Student: What are the target and the starting binder?

Tutor: The target is an EthD domain-containing protein from Mesorhizobium sp.: MAAKAGLKIDEFAERWRQHAELTLKPEKGLGRHHHNLIIDRTQKGIVFQRGQLEFDGIAQMWFDDLNQMRRAFPSHEPSLATDRASFVSDVTTLTTVPNPVITCRTGGSVVKRMSTIRRRPEMSQERFQREWFETHAYLVRRMPGVLGYTQNLVIDRSTAQGGASADEVPIDGVVEFIFRDAAAIEAAFTSDSGLTTMAHAKEFISEISTSIVEVTEFPLGIHRSS

The binder is an 87-residue minibinder: SFQLKIKVLEFSPSAGESAERVRNARGGLPLDERLRRFIESLRGFFGVMAPRMSDEDREKVRRLLRILNSPDNSEFVDYVEFLASLS

Predicted structure:
């Protein structure tokens, strides 16, 4: 999420946080909501060109099914849409289906790395999904130090101008990695299995934009009266 | 019981070239083409996931895909209108 023109990044982050608190609807099932603020764009272990779209943060919302998404999605509330427009000018939305390959079971401090990926232009959607979900998932399971790995397949794209094509929003998937720390990231991607995994990525991916993110989880506990 | 989990990701392009690219997007992908691509992507995803499902869960997925592919189903109509509202 990037600031509306004229807003400082700190002011954007604060308004973004306040907006998220307004969108929380536990009674409708929308209780889990993350903000992922991009704090480091270094492409460590990634030998791809970055993608064409750059952004400052990614809001992330979980829904149990399509019906819950329809009921609980914030854009159904006119006042919430108006509030968002006051600090964000251009929103791109990706509807995804997650494939959790490795679920993080550890407590304590972790580092989250998010990547956007674009399929190779000659590759069919079907072939891309098989390479990613079958072969690539297997290879990632062999990498050392991976505490979490989720593949999010993009199934719909929209902008302020309406439904968007993959040429207009060139993101076919969003990857989430969880590691203990930055040293674990380096160790994973310099390992033999990490090198094999990246070599396979070149067979079906044309662009990867990777970033370390700072996660803010909602709710923040604001609903307790004291 | 099987549920199709959904994760929505929202972002805004950074100022400059990225923001200009998004503003200059044509948009307005016809709703029928948008829906066809949506169903095609889901069908692909379920094809990859099918070996990990029970026979019961596979049947639930087949019912879901029939519902999404039926233009006179009220849930389908509501979902199509919801997708359009994200425009």
């Amino acid at each position: 999420m990037a600031a509306k023109a004229g807003l400082k990044i700190d002011e954007f982050a604060e308004r973004w946080r306040q907006h998220a608190e307004l969108t929380l609807k536990p009674e409708k099932g929308l209780g889990r909501h993350h903000h992922n603020l991009i704090i480091d764009r270094t492409q460590k272990g990634i030998v791809f060109q970055r993608g064409q779209l750059e952004f400052d943060g990614i809001a992330q919302m979980w829904f149990d099914d399509l019906n819950q998404m329809r009921r609980a999605f914030p854009s159904h509330e006119p006042s919430l849409a108006t509030d968002r427009a006051s600090f964000v000018s251009d929103v791109t939305t990706l509807t995804t289906v997650p494939n959790p390959v490795i679920t993080c079971r550890t407590g304590g401090s972790v580092v989250k790395r998010m990547s956007t990926i674009r399929r190779r232009p000659e590759m069919s959607q079907e072939r891309f999904q098989r390479e990613w979900f079958e072969t690539h998932a297997y290879l990632v399971r062999r990498m050392p130090g991976v505490l979490g790995y989720t593949q999010n397949l993009v199934i719909d794209r929209s902008t302020a101008q309406g439904g968007a094509s993959a040429d207009e929003v060139p993101i076919d998937g969003v990857v989430e990695f969880i590691f203990r720390d930055a040293a674990a990231i380096e160790a994973a991607f310099t390992s033999d299995s990490g090198l094999t995994t990246m070599a396979h990525a070149k067979e079906f991916i044309s662009e990867i934009s990777t970033s370390i993110v700072e996660v803010t989880e909602f709710p923040l506990g604001i609903h307790r009266s004291s | 019981s099987f549920q199709l989990k959904i994760k929505v990701l929202e972002f805004s392009p950074s100022a400059g070239e990225s923001a200009e690219r998004v503003r200059n997007a044509r948009g307005g992908l016809p709703l029928d083409e948008r829906l066809r691509r949506f169903i095609e992507s889901l069908r692909g995803f379920f094809g990859v996931m099918a070996p990990r499902m029970s026979d019961e869960d596979r049947e639930k997925v087949r019912r879901l895909l029939r519902i999404l592919n039926s233009p006179d189903n009220s849930e389908f109509v509501d979902y199509v209108e919801f997708l359009a509202s994200l425009s």

Student: Where do they meet?

Tutor: The binder's first strand pairs with target strands around Ala59 to Phe63 and Thr92 to Thr96. Its second helix lies near target Gln125, Phe133 and Ile155, and its fourth near target Leu66 to Phe73. All structures and binding changes here are computed by a prediction model, not measured. Each mutant is compared with the parent, the best design so far.

Student: What does G44T/F45W do in the second helix?

Tutor: The modelled interface improves, and this becomes the parent. Gly44 only grazes target Gln129, whereas Thr44 rests against target Gln125 and Glu126. Trp45 keeps the hydrophobic partners of Phe45, target Val97, Phe133 and Leu153, though it loses a backbone hydrogen bond to Gln129. Fuller surface coverage may help, but neither mutation can be credited alone.

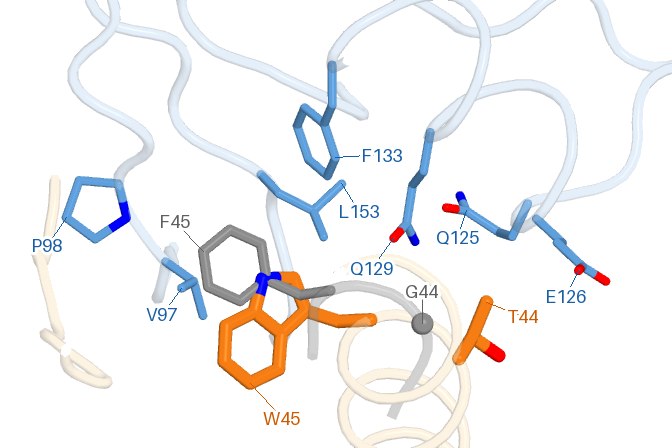
G44T/F45W near target Val97, Gln125, Glu126 and Phe133, with old side chains gray, new ones orange and target residues blue. Here and below, any dashes link polar atoms that lie close in one sampled model; the description keeps to bonds found in a majority of the models.

Student: And L4F/A25L, both in loops?

Tutor: This is a better predicted binder, so both carry forward. Leu25 settles against target Glu168, which Ala25 hardly reaches. Phe4 has less contact with target Val97 than Leu4 does, while binder Phe2 gains target Pro100. The benefit could come from either loop.

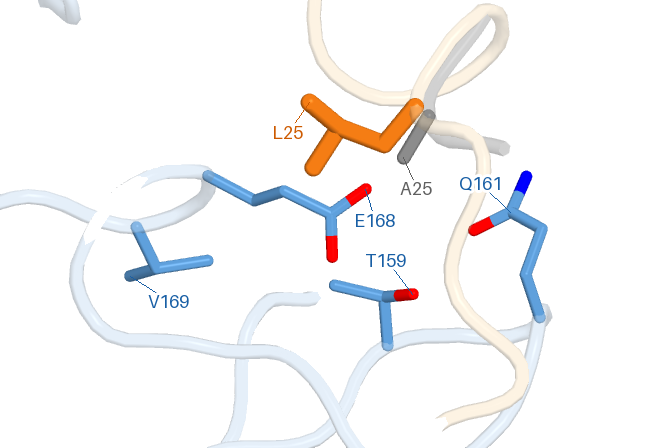
A25L beside target Gln161 and Glu168.

Student: What about R34Y/S41V in the second helix?

Tutor: The modelled interface deteriorates sharply, and the parent stays. Arg34 forms a salt bridge with target Asp156 and touches Gly163; neutral Tyr34 offers only a hydrogen bond to Asp156. Val41 adds target Gln125 and Leu153 to the Ile155 contact of Ser41. The lost charge pair is a plausible cause, but so is valine, whose branching suits helices poorly.

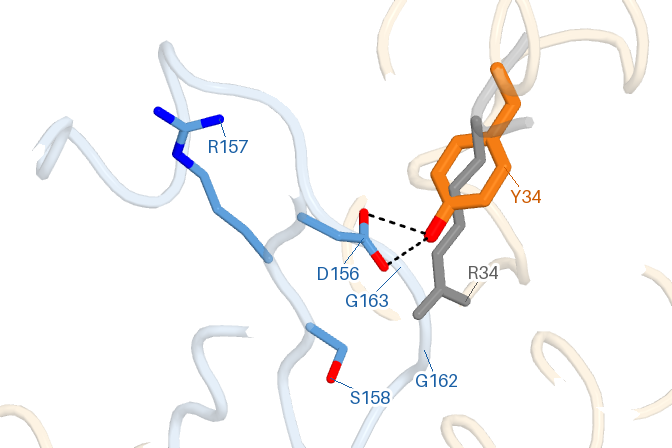
R34Y beside target Asp156 and Gly163.

Student: How does L64N/F82Q fare?

Tutor: It is predicted to be tolerated, with no gain, so the parent stands. In the third helix, Asn64 hydrogen-bonds to the backbone of target Leu66, which Leu64 just brushes. In the fourth, Phe82 lies against target Met69, Arg70 and Phe73, while Gln82 keeps only Phe73. Gain and loss may offset each other.

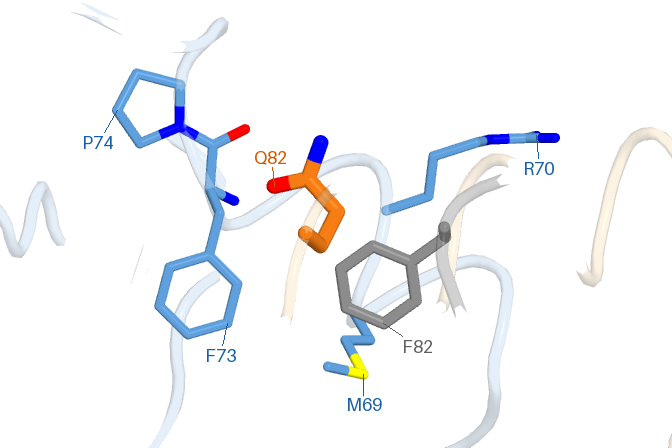
F82Q near target Met69, Arg70 and Phe73, with the old binder laid onto the new pose.

Student: What happens with T44W?

Tutor: The modelled interface holds level, and Thr44 stays. Tryptophan meets the same target residues, Gln125 and Glu126, so extra bulk apparently finds little more to grip on this polar patch.

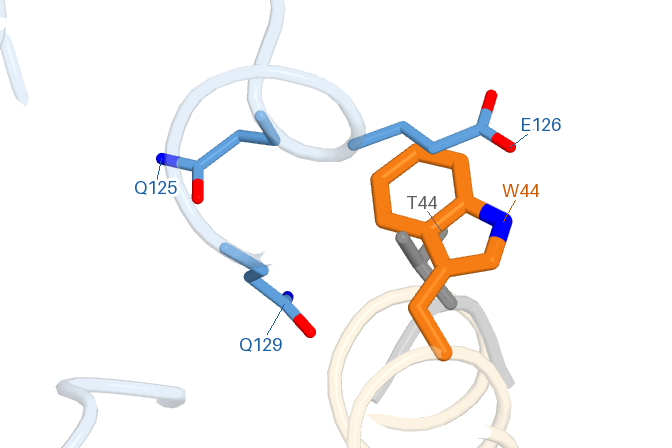
T44W beside target Gln125 and Glu126.

Student: And E10I, in the strand?

Tutor: It is predicted to be advantageous and joins the parent. Glu10 touches target Met61; Ile10 also nestles against target Ala59 and Val91. The backbone bond to Ala59 survives, though one to target Met1 goes. These nonpolar neighbours probably suit a hydrophobic, strand-favoring side chain better than a charged one.

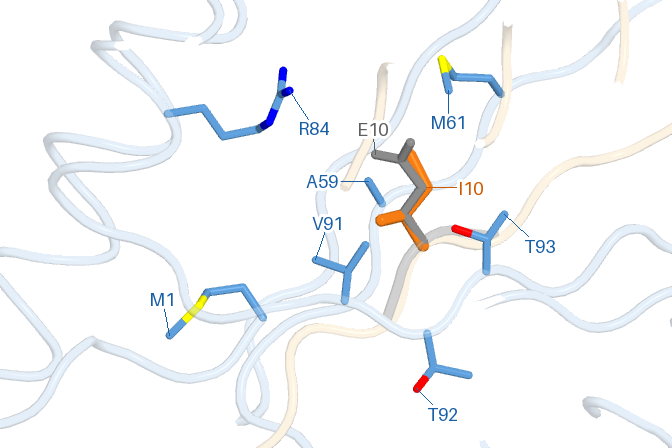
E10I among target Ala59, Met61 and Val91.

Student: What does F11Y do next door?

Tutor: Predicted binding is about the same, so Phe11 stays, but the pose shifts. Phe11 sits among target Phe55, Ile58, Leu94 and Val174, pairing its backbone with Thr92. Tyr11 pairs with target Ser89 and Asp90 instead, and hydrogen-bonds to Thr92. Its hydroxyl may fit poorly in the original greasy pocket.

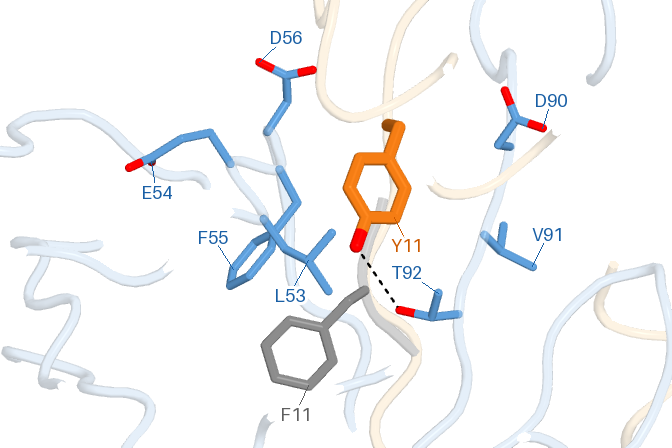
F11Y near target Phe55, Asp90 and Thr92, with the old binder laid onto the new pose.

Student: Does R26K matter?

Tutor: The model sees no real difference, and Arg26 remains. Either loop residue hydrogen-bonds to target Glu168 through its backbone, which probably makes the swap immaterial.

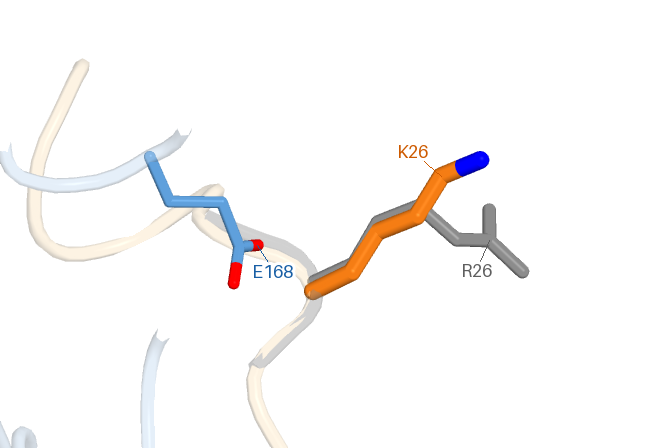
R26K beside target Glu168.

Student: What about F11Y/S87A?

Tutor: It is no more or less likely to bind, by the model, and is not kept. Tyr11 again moves toward target Asp90 as the pose shifts. At the binder's end, Ala87 preserves Ser87's backbone bond to target Arg84 and its contact with Ala160, so that hydroxyl seems dispensable.

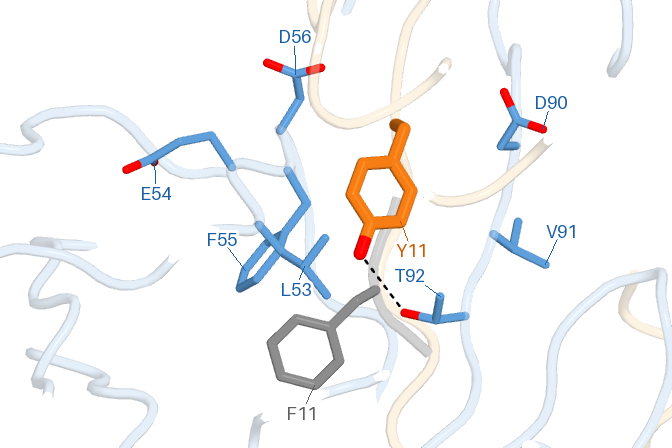
F11Y near target Asp90 and Thr92, with the old binder laid onto the new pose.

Student: And S41A?

Tutor: The prediction is essentially unchanged, leaving Ser41 in place. Alanine touches target Ile155 just as serine does, suggesting that a small side chain is enough here.

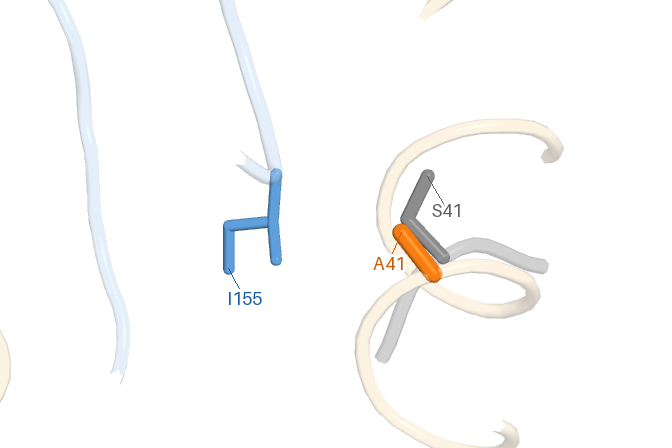
S41A beside target Ile155.

Student: How does V8I/F11Y do?

Tutor: It ties with the parent in the model and is set aside. Val8 pairs with target Met61 and touches Phe63 and Met69. In the shifted pose, Ile8 takes over the partners of binder Ile10, target Ala59, Met61 and Val91, while Tyr11 again reaches Asp90. The strand appears to slide by two residues, which would keep its side chains facing the same way.

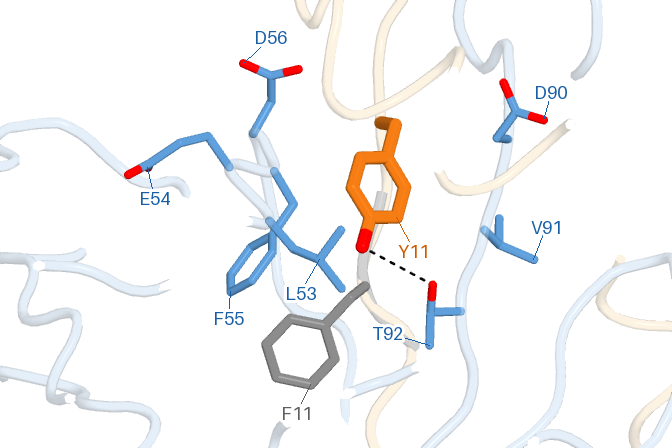
F11Y near target Asp90 and Val91, with the old binder laid onto the new pose.

Student: What about F38I in the second helix?

Tutor: It is predicted to be neutral, so Phe38 stays. Isoleucine covers the same target residues, Ile155 and Asp156, and an aromatic ring seems unnecessary.

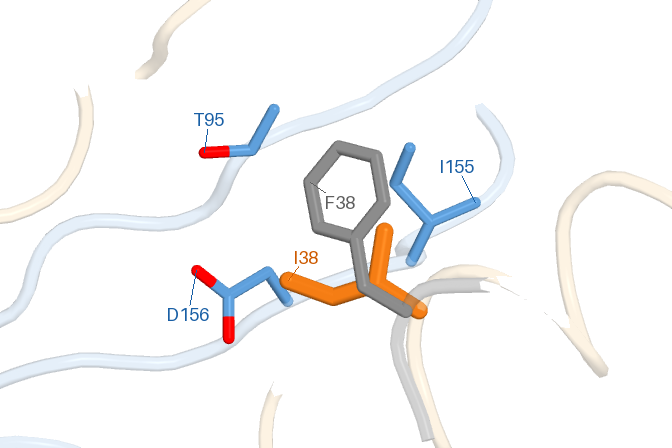
F38I beside target Ile155 and Asp156.

Student: And K7I, in the strand?

Tutor: The modelled interface neither improves nor deteriorates, and Lys7 is retained. Lysine forms a salt bridge with target Glu176 and a hydrogen bond with Asn152. Ile7 loses both, and the pose shifts: its backbone pairs with target Leu94 rather than Thr96, and its side chain reaches Val174. Hydrophobic contact may compensate.

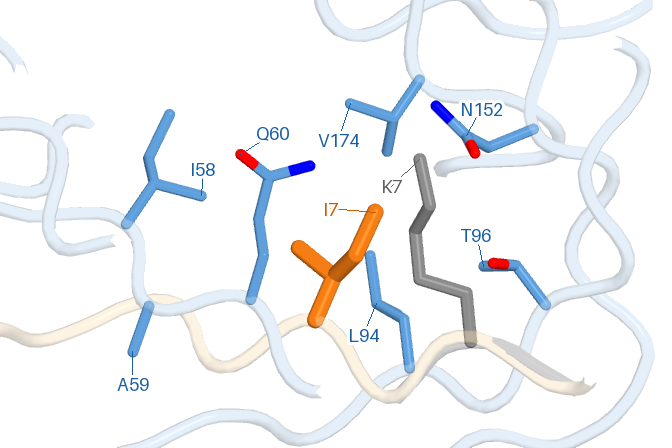
K7I near target Leu94, Thr96, Asn152 and Val174, with the old binder laid onto the new pose.

Student: What if they are combined as K7I/V8I?

Tutor: That is an equally good predicted binder, and the parent stands. The strand slides again, pairing Ile7 with target Leu94 and Ile8 with target Ala59. Binder Lys5 loses its salt bridge to target Asp64, while binder Gln3 gains a hydrogen bond there.

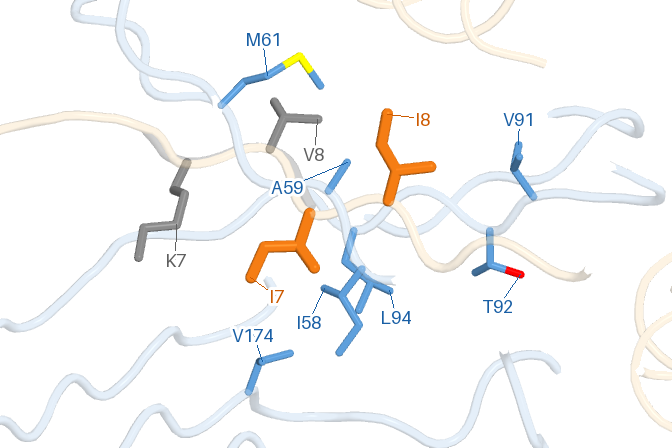
K7I/V8I near target Ala59, Met61 and Leu94, with the old binder laid onto the new pose.

Student: What does E75L/D78N do in the fourth helix?

Tutor: The pair is predicted to be tolerated, without benefit, and is dropped. Leu75 leans on target Leu66 and Asn67, which Glu75 scarcely meets. Asn78 still touches target Arg70 but lacks Asp78's salt bridge to it. The changes may cancel.

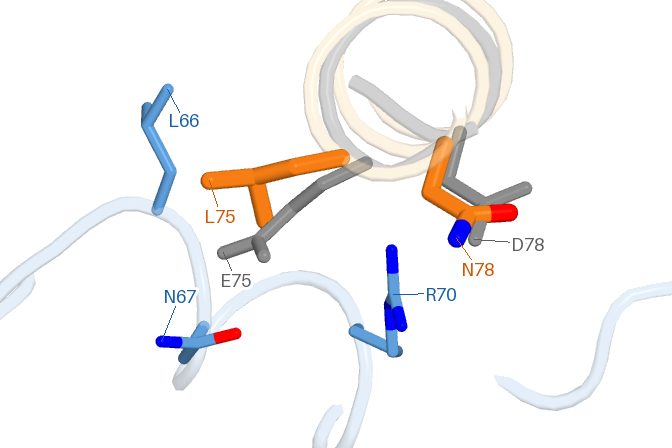
E75L/D78N beside target Leu66, Asn67 and Arg70.

Student: And F11Y/S41A?

Tutor: Predicted binding stays level, as with each mutation separately, so neither is adopted. Ala41 keeps target Ile155, and Tyr11 again leaves the pocket by target Leu94 for the shifted pose near Asp90.

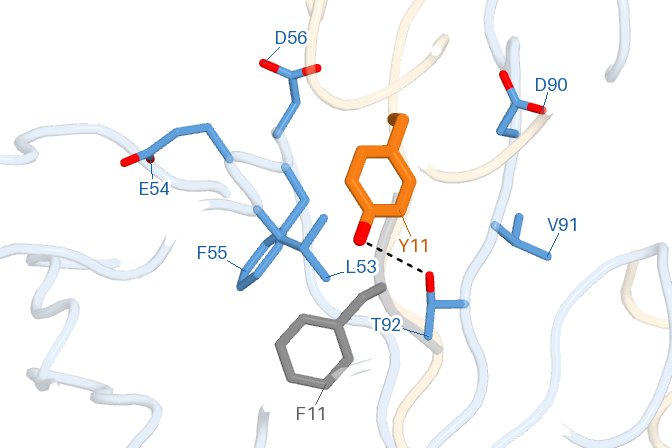
F11Y near target Phe55 and Asp90, with the old binder laid onto the new pose.

Student: What does V8I do alone?

Tutor: By the model it makes little difference, and Val8 stays. Ile8 keeps the backbone pairing with target Met61 and the contacts with Phe63 and Met69, adding side-chain contact with Met61 and Thr95. The strand stays put, so the earlier slides probably trace to K7I and F11Y.

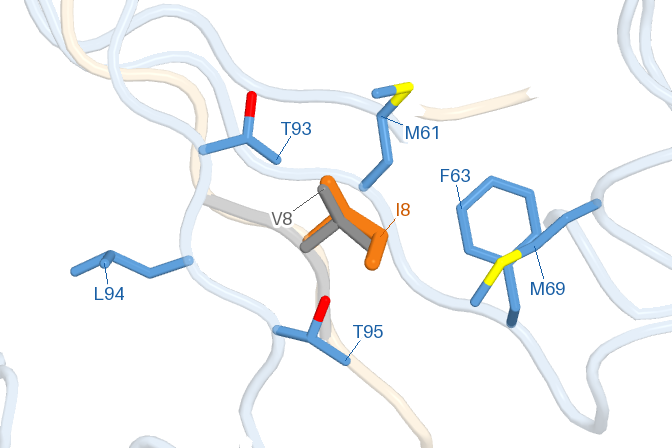
V8I among target Met61, Phe63, Met69 and Thr95.

Student: Which design is best overall?

Tutor: The one carrying L4F/E10I/A25L/G44T/F45W. It is a far better predicted binder than the start, with a confidently modelled interface: SFQFKIKVLIFSPSAGESAERVRNLRGGLPLDERLRRFIESLRTWFGVMAPRMSDEDREKVRRLLRILNSPDNSEFVDYVEFLASLS

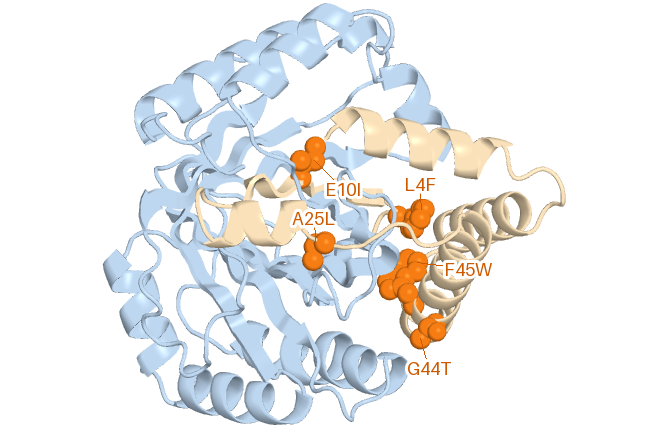
The final complex, with the target pale blue, the binder pale orange and side chains that differ from the start as orange spheres.

Student: So what does this target want from a binder?

Tutor: The predictions favor a strand paired with the target's own, with hydrophobic side chains at binder positions 6 and 8 to 11. The clearest lesson is isoleucine over glutamate at 10, facing target Ala59, Met61 and Val91. Lys7 and Phe11 go with the original strand alignment; replacing them with isoleucine or tyrosine, respectively, shifts it without predicted gain.

They also favor Thr44 with Trp45, the large ring lying against target Val97, Phe133 and Leu153, and Phe4 with Leu25, although each is supported only as a pair. Phenylalanine or isoleucine serves at 38, and more bulk at 44 adds nothing. Keep Arg34 opposite target Asp156 and a small residue at 41 beside Ile155, and avoid R34Y/S41V, the combination predicted to be strongly damaging.